# Reading an antibody interface on ribosomal protein uS17

The target is small ribosomal subunit protein uS17 from the PVC group: MSEKPRKPLTKYRGVVSRESGDQTIRVVLDYLTRHPKYGKILKRSTVAHVHDADKQAKVGDVVEICKCRPLSKTKNWRLIRVIESK

The starting antibody Fv, numbered sequentially along each chain: VH: QVQLVQSGAEVKKPGSSVKVSCKASGGDSKYVVIGWVRQAPGQGLEWVGSVSMASGKTNYARKFQGRVTITADKSSNIAYMELTSLRFEDTAVYYCARSYDFSNDNYDYIELDFFRVWGQGTTVTVSS VL: QSALTQPPSASGSPGQSVTISCTGTYNDIGDYGRISWYQQHAGKVPKLMIFEVDVRDSGVPDRFSGSKSGNTASLTVSGLQAEDEADYYCSSLDVEDMAIVFGGGTKLTVL

Computed backbone of the complex, before any changes:
């Protein structure tokens, strides 16, 4: 009996909008969904409070992030890497 | 350090085809998208289409659908734009430009934002 | 052809401020539009100035600023200098087609 393969970790790209002194960066993620019945494009926005343990990212950097277990009340994202510094 | 170098100028007859190359060097390549933007003499910028260098996913402007093919050679890090059935109004400078795919990994579309690095441009002249 | 509307020209004297508008629709500029501005000097390739509405790219002077209200984005150039004379293009993603759209361009003249 074989086990199901694990789903790949969902990775997001975004631009850093703010830095914080608590090893946190702010990334605004805009994403699009399609209403299943009417087909209308719906814009959504999420603010990701991203843990940046090594303070790698600066405002304007393109970053790769993913969801993680909550590190605090509002911090449930982590930085995977900086893709490009501005 | 990141550079885009394009192939040289082309003079073509109406009804023929042109294929322009864009070699990317430097930088991280995982999410890189090469976009093609053209500019006719005295006119503004017009997006033609884009390709993901890693996956080969493409998206084309509606105006060019059916006449354009954009491809990526991952091993050589070269993107190509081929435009067929050339008309006089296709006379333009064709730029390649570098961006990133901002969609998540599970989607089959390219979600672009901005173009930071631009190639030098390739002049294509359609003349009889 | 561009889906975003810019004035064809703008002008100002050195030291003044000039604002260039870029008007689109809900599908391209809207509440969450990904708006960029490009400067192009005559005979040169375009240069990214502003992305994500209001983030300056590296090396861009802070006298360039971006903003958005409703379906209109704006580029403001304060403390106008002679080297600011160029064509300026706005750009956004049209989310219905996942297509990049450009404005028609604005020729900025420094008097």
């Amino acid at each position: 009996m074989s086990e199901k393969p694990r789903k790949p970790l969902t990775k997001y790209r975004g631009v850093v909008s703010r830095e914080s002194g608590d090893q946190t960066i702010r990334v605004v993620l805009d994403y699009l969904t399609r209403h299943p019945k009417y087909g209308k494009i719906l814009k959504r926005s999420t603010v990701a409070h991203v843990h940046d343990a090594d303070k790698q990212a600066k405002v304007g950097d393109v970053v790769e992030i993913c969801k993680c277990r909550p590190l605090s009340k509002t911090k449930n994202w982590r930085l995977i890497r900086v893709i490009e510094s501005k | 350090q990141v550079q885009l170098v394009q192939s040289g100028a082309e003079v073509k007859k109406p009804g023929s085809s042109v294929k322009v190359s864009c070699k990317a060097s430097g930088g991280d390549s995982k999410y890189v998208v090469i976009g093609w933007v053209r500019q006719a003499p005295g006119q503004g910028l017009e997006w033609v289409g884009s390709v993901s260098m890693a996956s080969g996913k493409t998206n084309y402007a509606r105006k060019f659908q059916g006449r354009v093919t954009i491809t990526a050679d991952k091993s050589s890090n070269i993107a190509y734009m081929e435009l067929t059935s050339l008309r006089f109004e296709d006379t333009a400078v064709y730029y390649c430009a570098r961006s990133y795919d901002f969609s998540n990994d599970n989607y089959d579309y390219i979600e672009l934002d901005f173009f930071r690095v631009w190639g030098q441009g390739t002049t294509v002249t359609v003349s009889s | 052809q561009s889906a975003l509307t810019q004035p064809p020209s703008a002008s100002g004297s050195p030291g003044q401020s000039v604002t260039i508008s870029c008007t689109g629709t809900y599908n391209d500029i809207g509440d969450y539009g990904r708006i960029s501005w490009y400067q192009q000097h005559a005979g040169k390739v375009p240069k990214l100035m502003i992305f994500e509405v209001d983030v300056r790219d590296s090396g861009v002077p802070d006298r360039f600023s971006g903003s958005k209200s409703g379906n209109t984005a704006s580029l403001t150039v304060s403390g106008l200098q002679a080297e600011d004379e160029a064509d300026y293009y706005c750009s956004s993603l049209d989310v219905e087609d996942m297509a990049i759209v450009f404005g028609g361009g604005t020729k900025l003249t420094v008097l």

Every structure and binding change here is computed, with nothing measured in the lab.

## Heavy CDR3 and light CDR1

Step 1. Does heavy phenylalanine 102 to proline gain or lose affinity against the reference, our starting design?

Prediction: a large loss. This CDR3 ring packs against target Arg13, Gly14, Val15 and Val62, and the variant cannot be placed confidently. Proline probably covers less of that patch while constraining the loop.

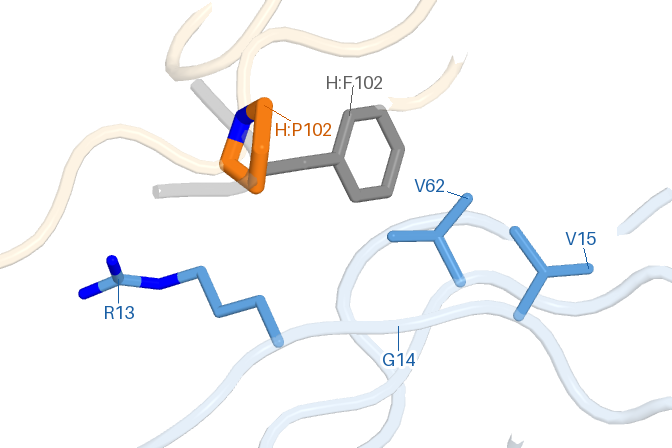
Heavy phenylalanine 102 to proline near target Arg13, Gly14, Val15 and Val62, with the old side chain gray, the new orange and the target blue. Only one of the repeated predictions is pictured each time, with dashes for its possible hydrogen bonds; a bond that most other predictions lack is treated as absent in the text.

Step 2. True or false: light arginine 34 to tyrosine barely changes binding.

Prediction: false; it deteriorates sharply. The CDR1 arginine hydrogen-bonds to the backbone of target Asp30. The variant's pose is uncertain, but a neutral ring seems a poor replacement for a flexible, positive donor beside an acid.

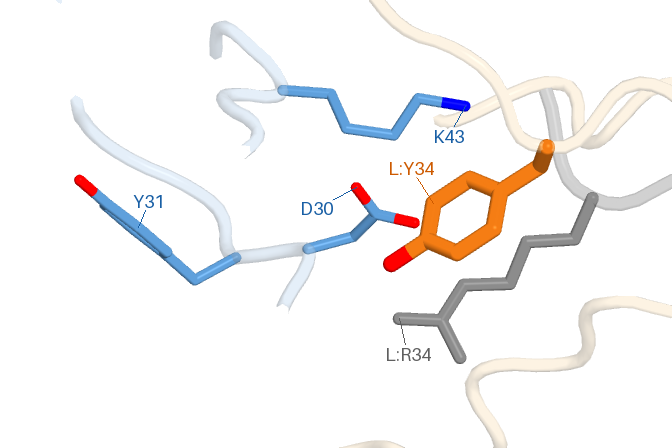
Light arginine 34 to tyrosine near target Asp30, Tyr31 and Lys43.

Step 3. Is heavy phenylalanine 102 to proline an improvement when paired with heavy phenylalanine 114 to tyrosine?

Prediction: no, a large regression. Both original rings touch target Val62, and no reliable pose emerges. Proline alone is already costly, so the tyrosine's effect is unknown.

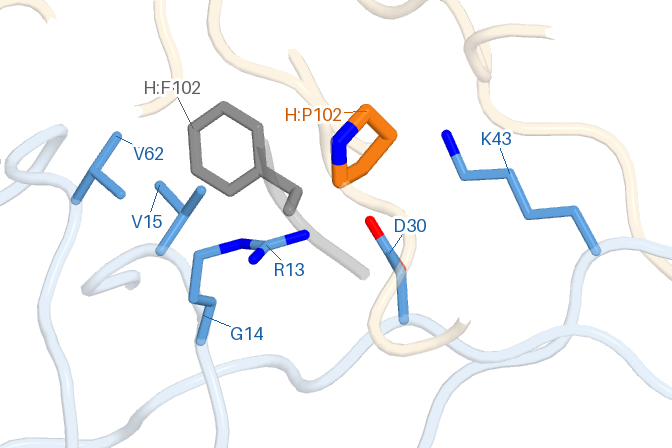
Heavy phenylalanine 102 to proline, with target Arg13, Gly14, Val15 and Val62.

Step 4. What should we expect from heavy serine 103 to aspartate?

Prediction: much weaker binding. The serine's backbone hydrogen-bonds to target Arg13. An acid might seem a natural partner, yet the variant finds no dependable pose. Perhaps this spot needs a small residue.

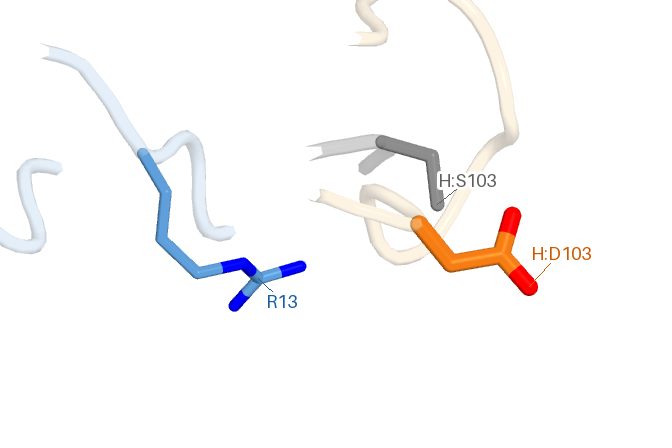
Heavy serine 103 to aspartate beside target Arg13.

## The aromatic contacts and their neighbors

Step 5. Does affinity rise or fall with heavy tyrosine 100 and light tyrosine 32 both changed to phenylalanine?

Prediction: it falls. Heavy Tyr100 packs against target Ile83 and Glu84, hydrogen-bonding to the latter, while light Tyr32 rests on target Lys43 and Ser45. Removing the hydroxyls rules out that bond and leaves the pose uncertain, though either substitution could be responsible.

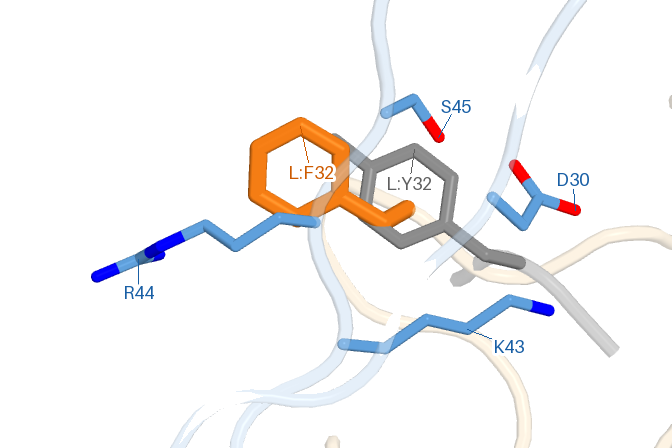
Light tyrosine 32 to phenylalanine near target Lys43, Arg44 and Ser45.

Step 6. True or false: heavy tyrosine 31 to aspartate plus heavy tyrosine 100 to phenylalanine makes little difference.

Prediction: false; binding drops steeply. In CDR1, heavy Tyr31 lies against target Arg13, Glu64 and Ile83 and hydrogen-bonds to Glu64. Without a trustworthy pose, we can only infer that losing the ring and bringing an acid near that glutamate may hurt.

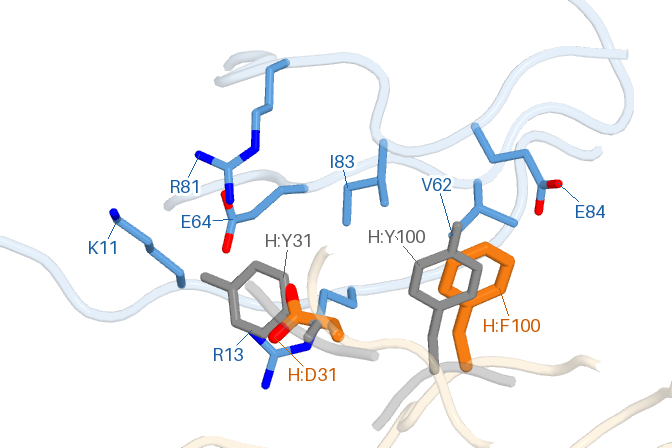
Heavy tyrosine 31 to aspartate and tyrosine 100 to phenylalanine, with target Arg13, Glu64, Ile83 and Glu84.

Step 7. Does heavy phenylalanine 102 to histidine, with light tyrosine 32 to phenylalanine, improve binding?

Prediction: no, it is far worse, with no convincing pose. Histidine is smaller and more polar, plausibly a poor match for target Val15 and Val62, but the light substitution may contribute.

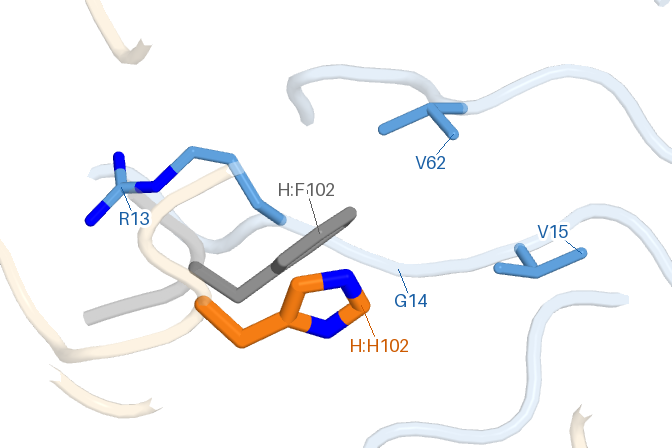
Heavy phenylalanine 102 to histidine near target Arg13, Gly14, Val15 and Val62.

Step 8. What is the expected effect of heavy asparagine 104 to histidine with heavy arginine 116 to glutamine?

Prediction: greatly diminished binding. The asparagine touches target Tyr12; the arginine contacts target Lys86 and salt-bridges to Glu84. Glutamine cannot keep that charge pairing, but the variant's pose is unresolved and neither substitution is tested alone.

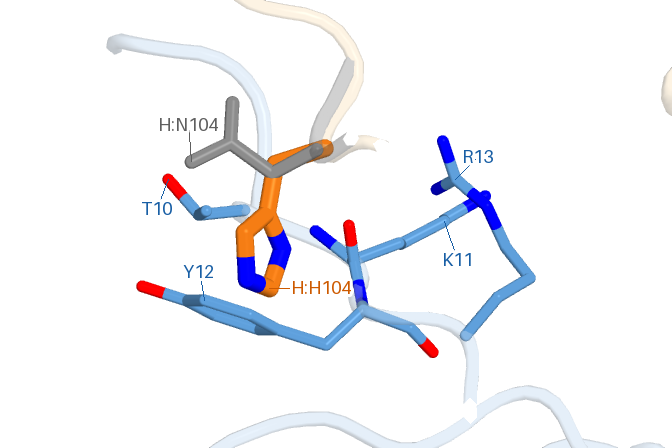
Heavy asparagine 104 to histidine, laid onto the earlier pose, near target Lys11, Tyr12 and Arg13.

Step 9. Is affinity gained or lost with heavy tyrosine 31 to serine and heavy tyrosine 100 to phenylalanine?

Prediction: lost, by a wide margin, and the pose is again doubtful. Serine is neutral, so charge repulsion cannot be the whole story. Lost ring packing and hydrogen bonds to target Glu64 and Glu84 would fit both this step and step 6.

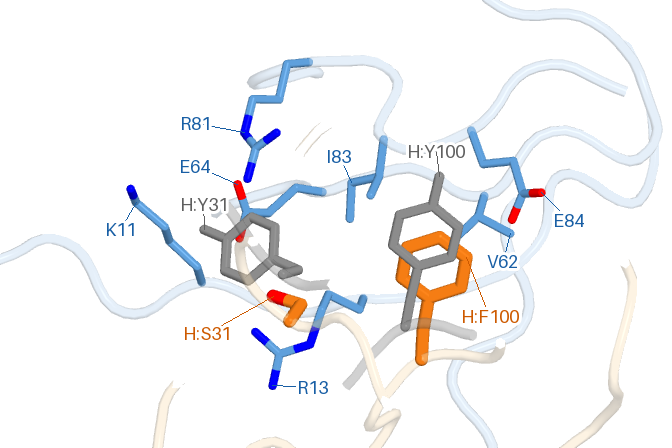
Heavy tyrosine 31 to serine and tyrosine 100 to phenylalanine, with target Arg13, Glu64, Ile83 and Glu84.

Step 10. True or false: heavy tyrosine 31 to glutamate plus light glycine 30 to tyrosine leaves binding much the same.

Prediction: false; it weakens greatly, and the complex is poorly defined. The missing heavy ring is again a suspect. Light Gly30 has no consistent target contact, though a bulky replacement could disturb its CDR1 loop.

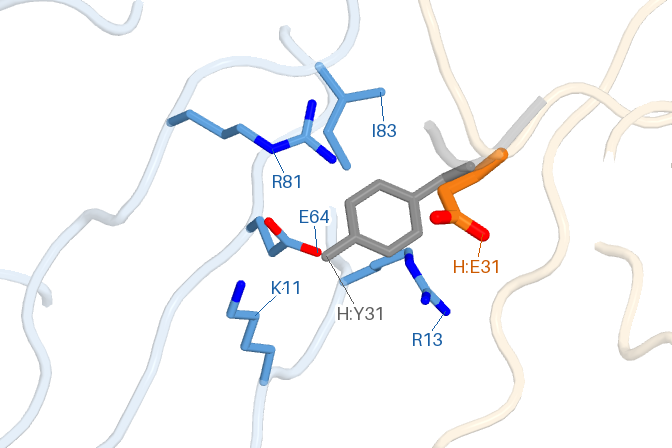
Heavy tyrosine 31 to glutamate near target Arg13, Glu64 and Ile83.

## Around target Asp30 and Arg13

Step 11. Is heavy glutamate 111 to lysine an improvement?

Prediction: yes. The CDR3 glutamate only grazes target Asp30, whereas lysine packs against it and forms a salt bridge. Replacing a like charge with an opposite one probably explains the gain. This becomes the reference.

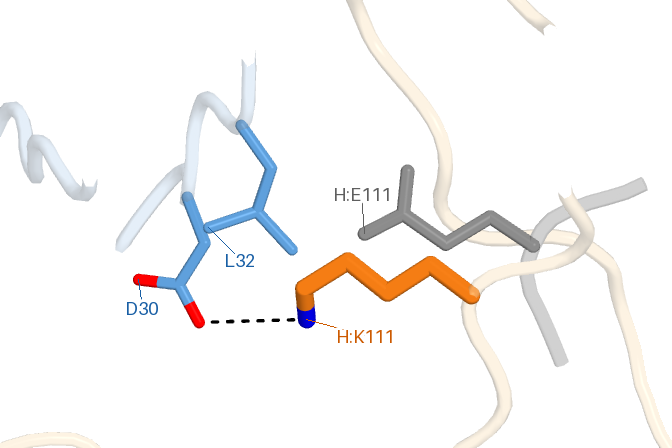
Heavy glutamate 111 to lysine near target Asp30 and Leu32.

Step 12. What should heavy aspartate 101 to isoleucine and heavy serine 103 to glycine do together?

Prediction: enhance binding. Both positions keep their backbone hydrogen bonds to target Arg13, and glycine adds one between the two backbones. Heavy Asp105 regains a salt bridge to that arginine. Meanwhile, heavy Lys30 loses its bridge to target Glu64, and heavy Phe102 leaves target Arg13 and Val15. Glycine may let the loop settle closer, but the credit belongs to the pair, which joins the reference.

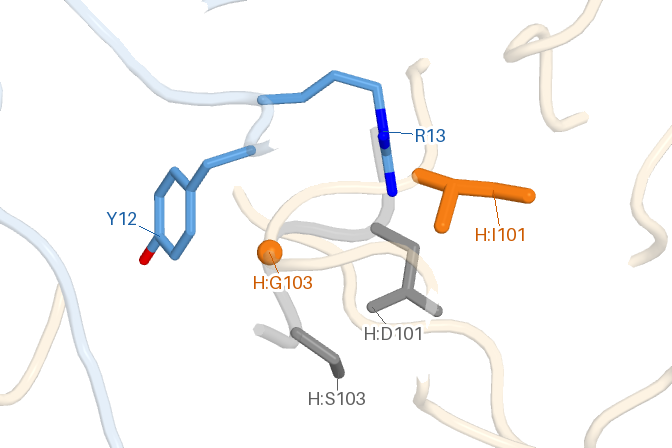
Heavy aspartate 101 to isoleucine and serine 103 to glycine near target Tyr12 and Arg13.

Step 13. Does heavy lysine 111 to arginine gain or lose affinity?

Prediction: it loses heavily. The bridge to target Asp30 survives, but arginine also approaches the positive target Lys43. Packing shifts elsewhere: heavy Tyr109 gains target Leu32, for example, while heavy Tyr31 and Arg116 lose packing against target Glu64 and Glu84, respectively.

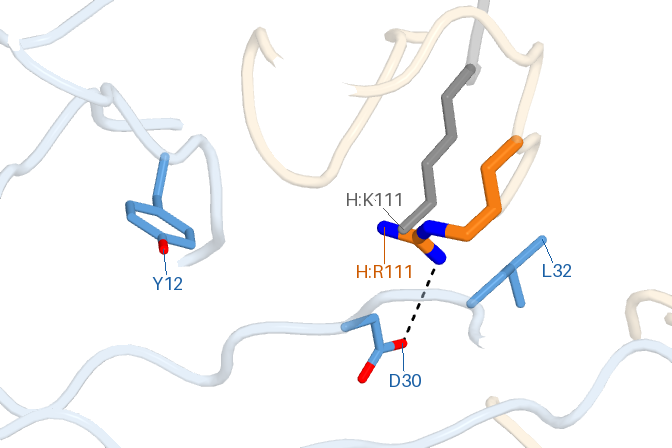
Heavy lysine 111 to arginine near target Asp30 and Leu32.

Step 14. True or false: heavy lysine 111 to arginine with light isoleucine 35 to valine has little effect.

Prediction: false; binding is much poorer. Arginine bridges to target Asp30 and touches Leu32, while light position 35 has no stable contact before or after. The approach to target Lys43 is absent, so repulsion cannot explain both arginine results. Both lose heavy Arg116's packing on target Glu84, suggesting that the bulkier group shifts the fit, though the cause remains unclear.

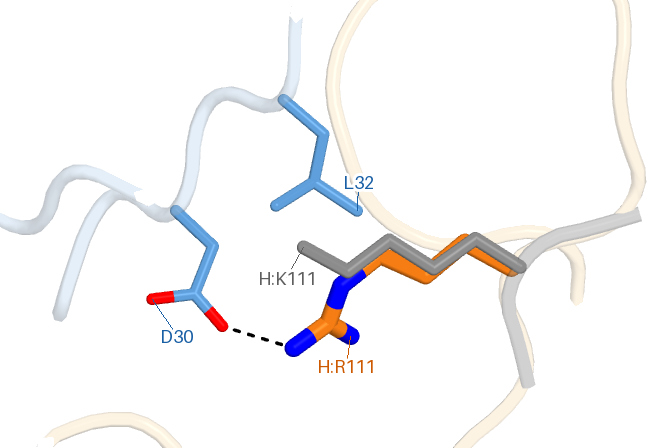
Heavy lysine 111 to arginine near target Asp30 and Leu32, with the old binder laid onto the new pose.

## Light CDR1 and the heavy CDR3 rings

Step 15. Does light tyrosine 26 to glutamate, with light isoleucine 35 to valine, improve on the reference?

Prediction: yes. The tyrosine brushes target Lys43, and glutamate brushes both Lys40 and Lys43. The valine still makes no lasting contact, while heavy Tyr107 gains a hydrogen bond to the backbone of target Asp30. Attraction to the lysines may help, but such faint contacts settle little. Both substitutions are carried forward.

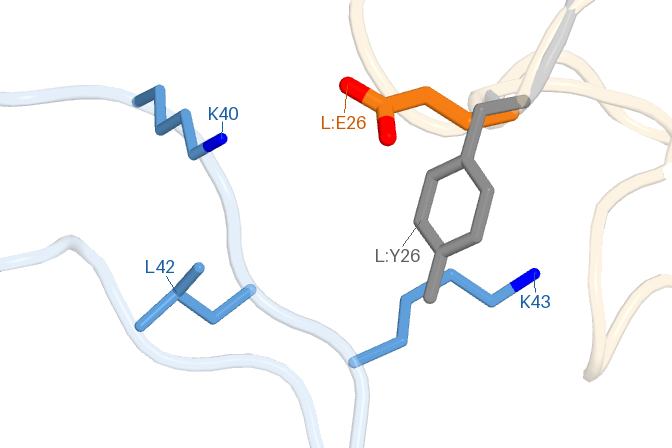
Light tyrosine 26 to glutamate near target Lys40, Leu42 and Lys43.

Step 16. What is expected from heavy phenylalanine 102 to tyrosine with heavy tyrosine 109 to leucine?

Prediction: a large drop in binding, with no credible pose. In the reference, heavy Phe102 sits on target Gly14 and Val62, and heavy Tyr109 only skims target Leu32. A hydroxyl may suit that nonpolar patch poorly, although the leucine could also matter.

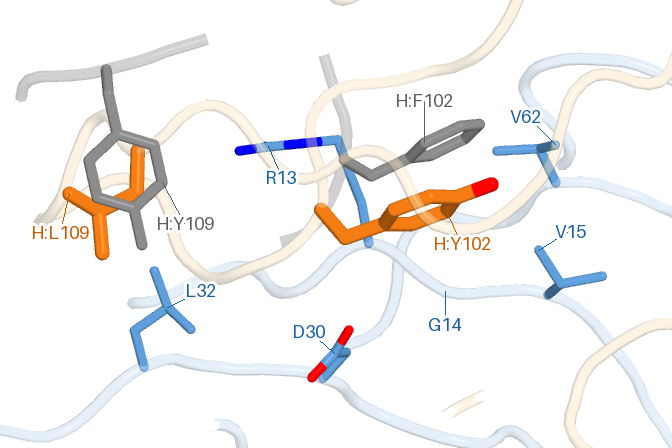
Heavy phenylalanine 102 to tyrosine and tyrosine 109 to leucine, with target Gly14, Val15, Leu32 and Val62.

## What the target wants

The best design comes from step 15 and carries heavy Ile101, Gly103 and Lys111 with light Glu26 and Val35. It is predicted to bind far better than the start, with a confidently modelled interface.

Its sequence: VH: QVQLVQSGAEVKKPGSSVKVSCKASGGDSKYVVIGWVRQAPGQGLEWVGSVSMASGKTNYARKFQGRVTITADKSSNIAYMELTSLRFEDTAVYYCARSYIFGNDNYDYIKLDFFRVWGQGTTVTVSS VL: QSALTQPPSASGSPGQSVTISCTGTENDIGDYGRVSWYQQHAGKVPKLMIFEVDVRDSGVPDRFSGSKSGNTASLTVSGLQAEDEADYYCSSLDVEDMAIVFGGGTKLTVL

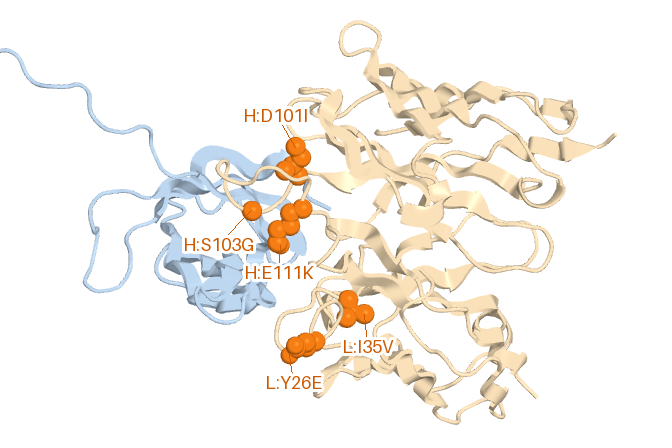
The final complex, with the target pale blue, the binder pale orange and side chains that differ from the start as orange spheres.

The predictions favor phenylalanine at heavy 102 over target Gly14 and Val62, and positive side chains around target Asp30: lysine at heavy 111 and arginine at light 34. Target Arg13 is held by the heavy CDR3 backbone and heavy Asp105, with isoleucine 101 and glycine 103 favored as a pair.

On evidence from paired substitutions only, they also favor keeping heavy Tyr31, Tyr100 and Arg116 against target Glu64, Ile83 and Glu84, keeping light Tyr32 on target Lys43, and placing light Glu26 near target Lys40 and Lys43.

The clearest things to avoid are proline at heavy 102, aspartate at heavy 103, arginine at heavy 111 and tyrosine at light 34. In these models, complementary charge helps only when the side chain also fits.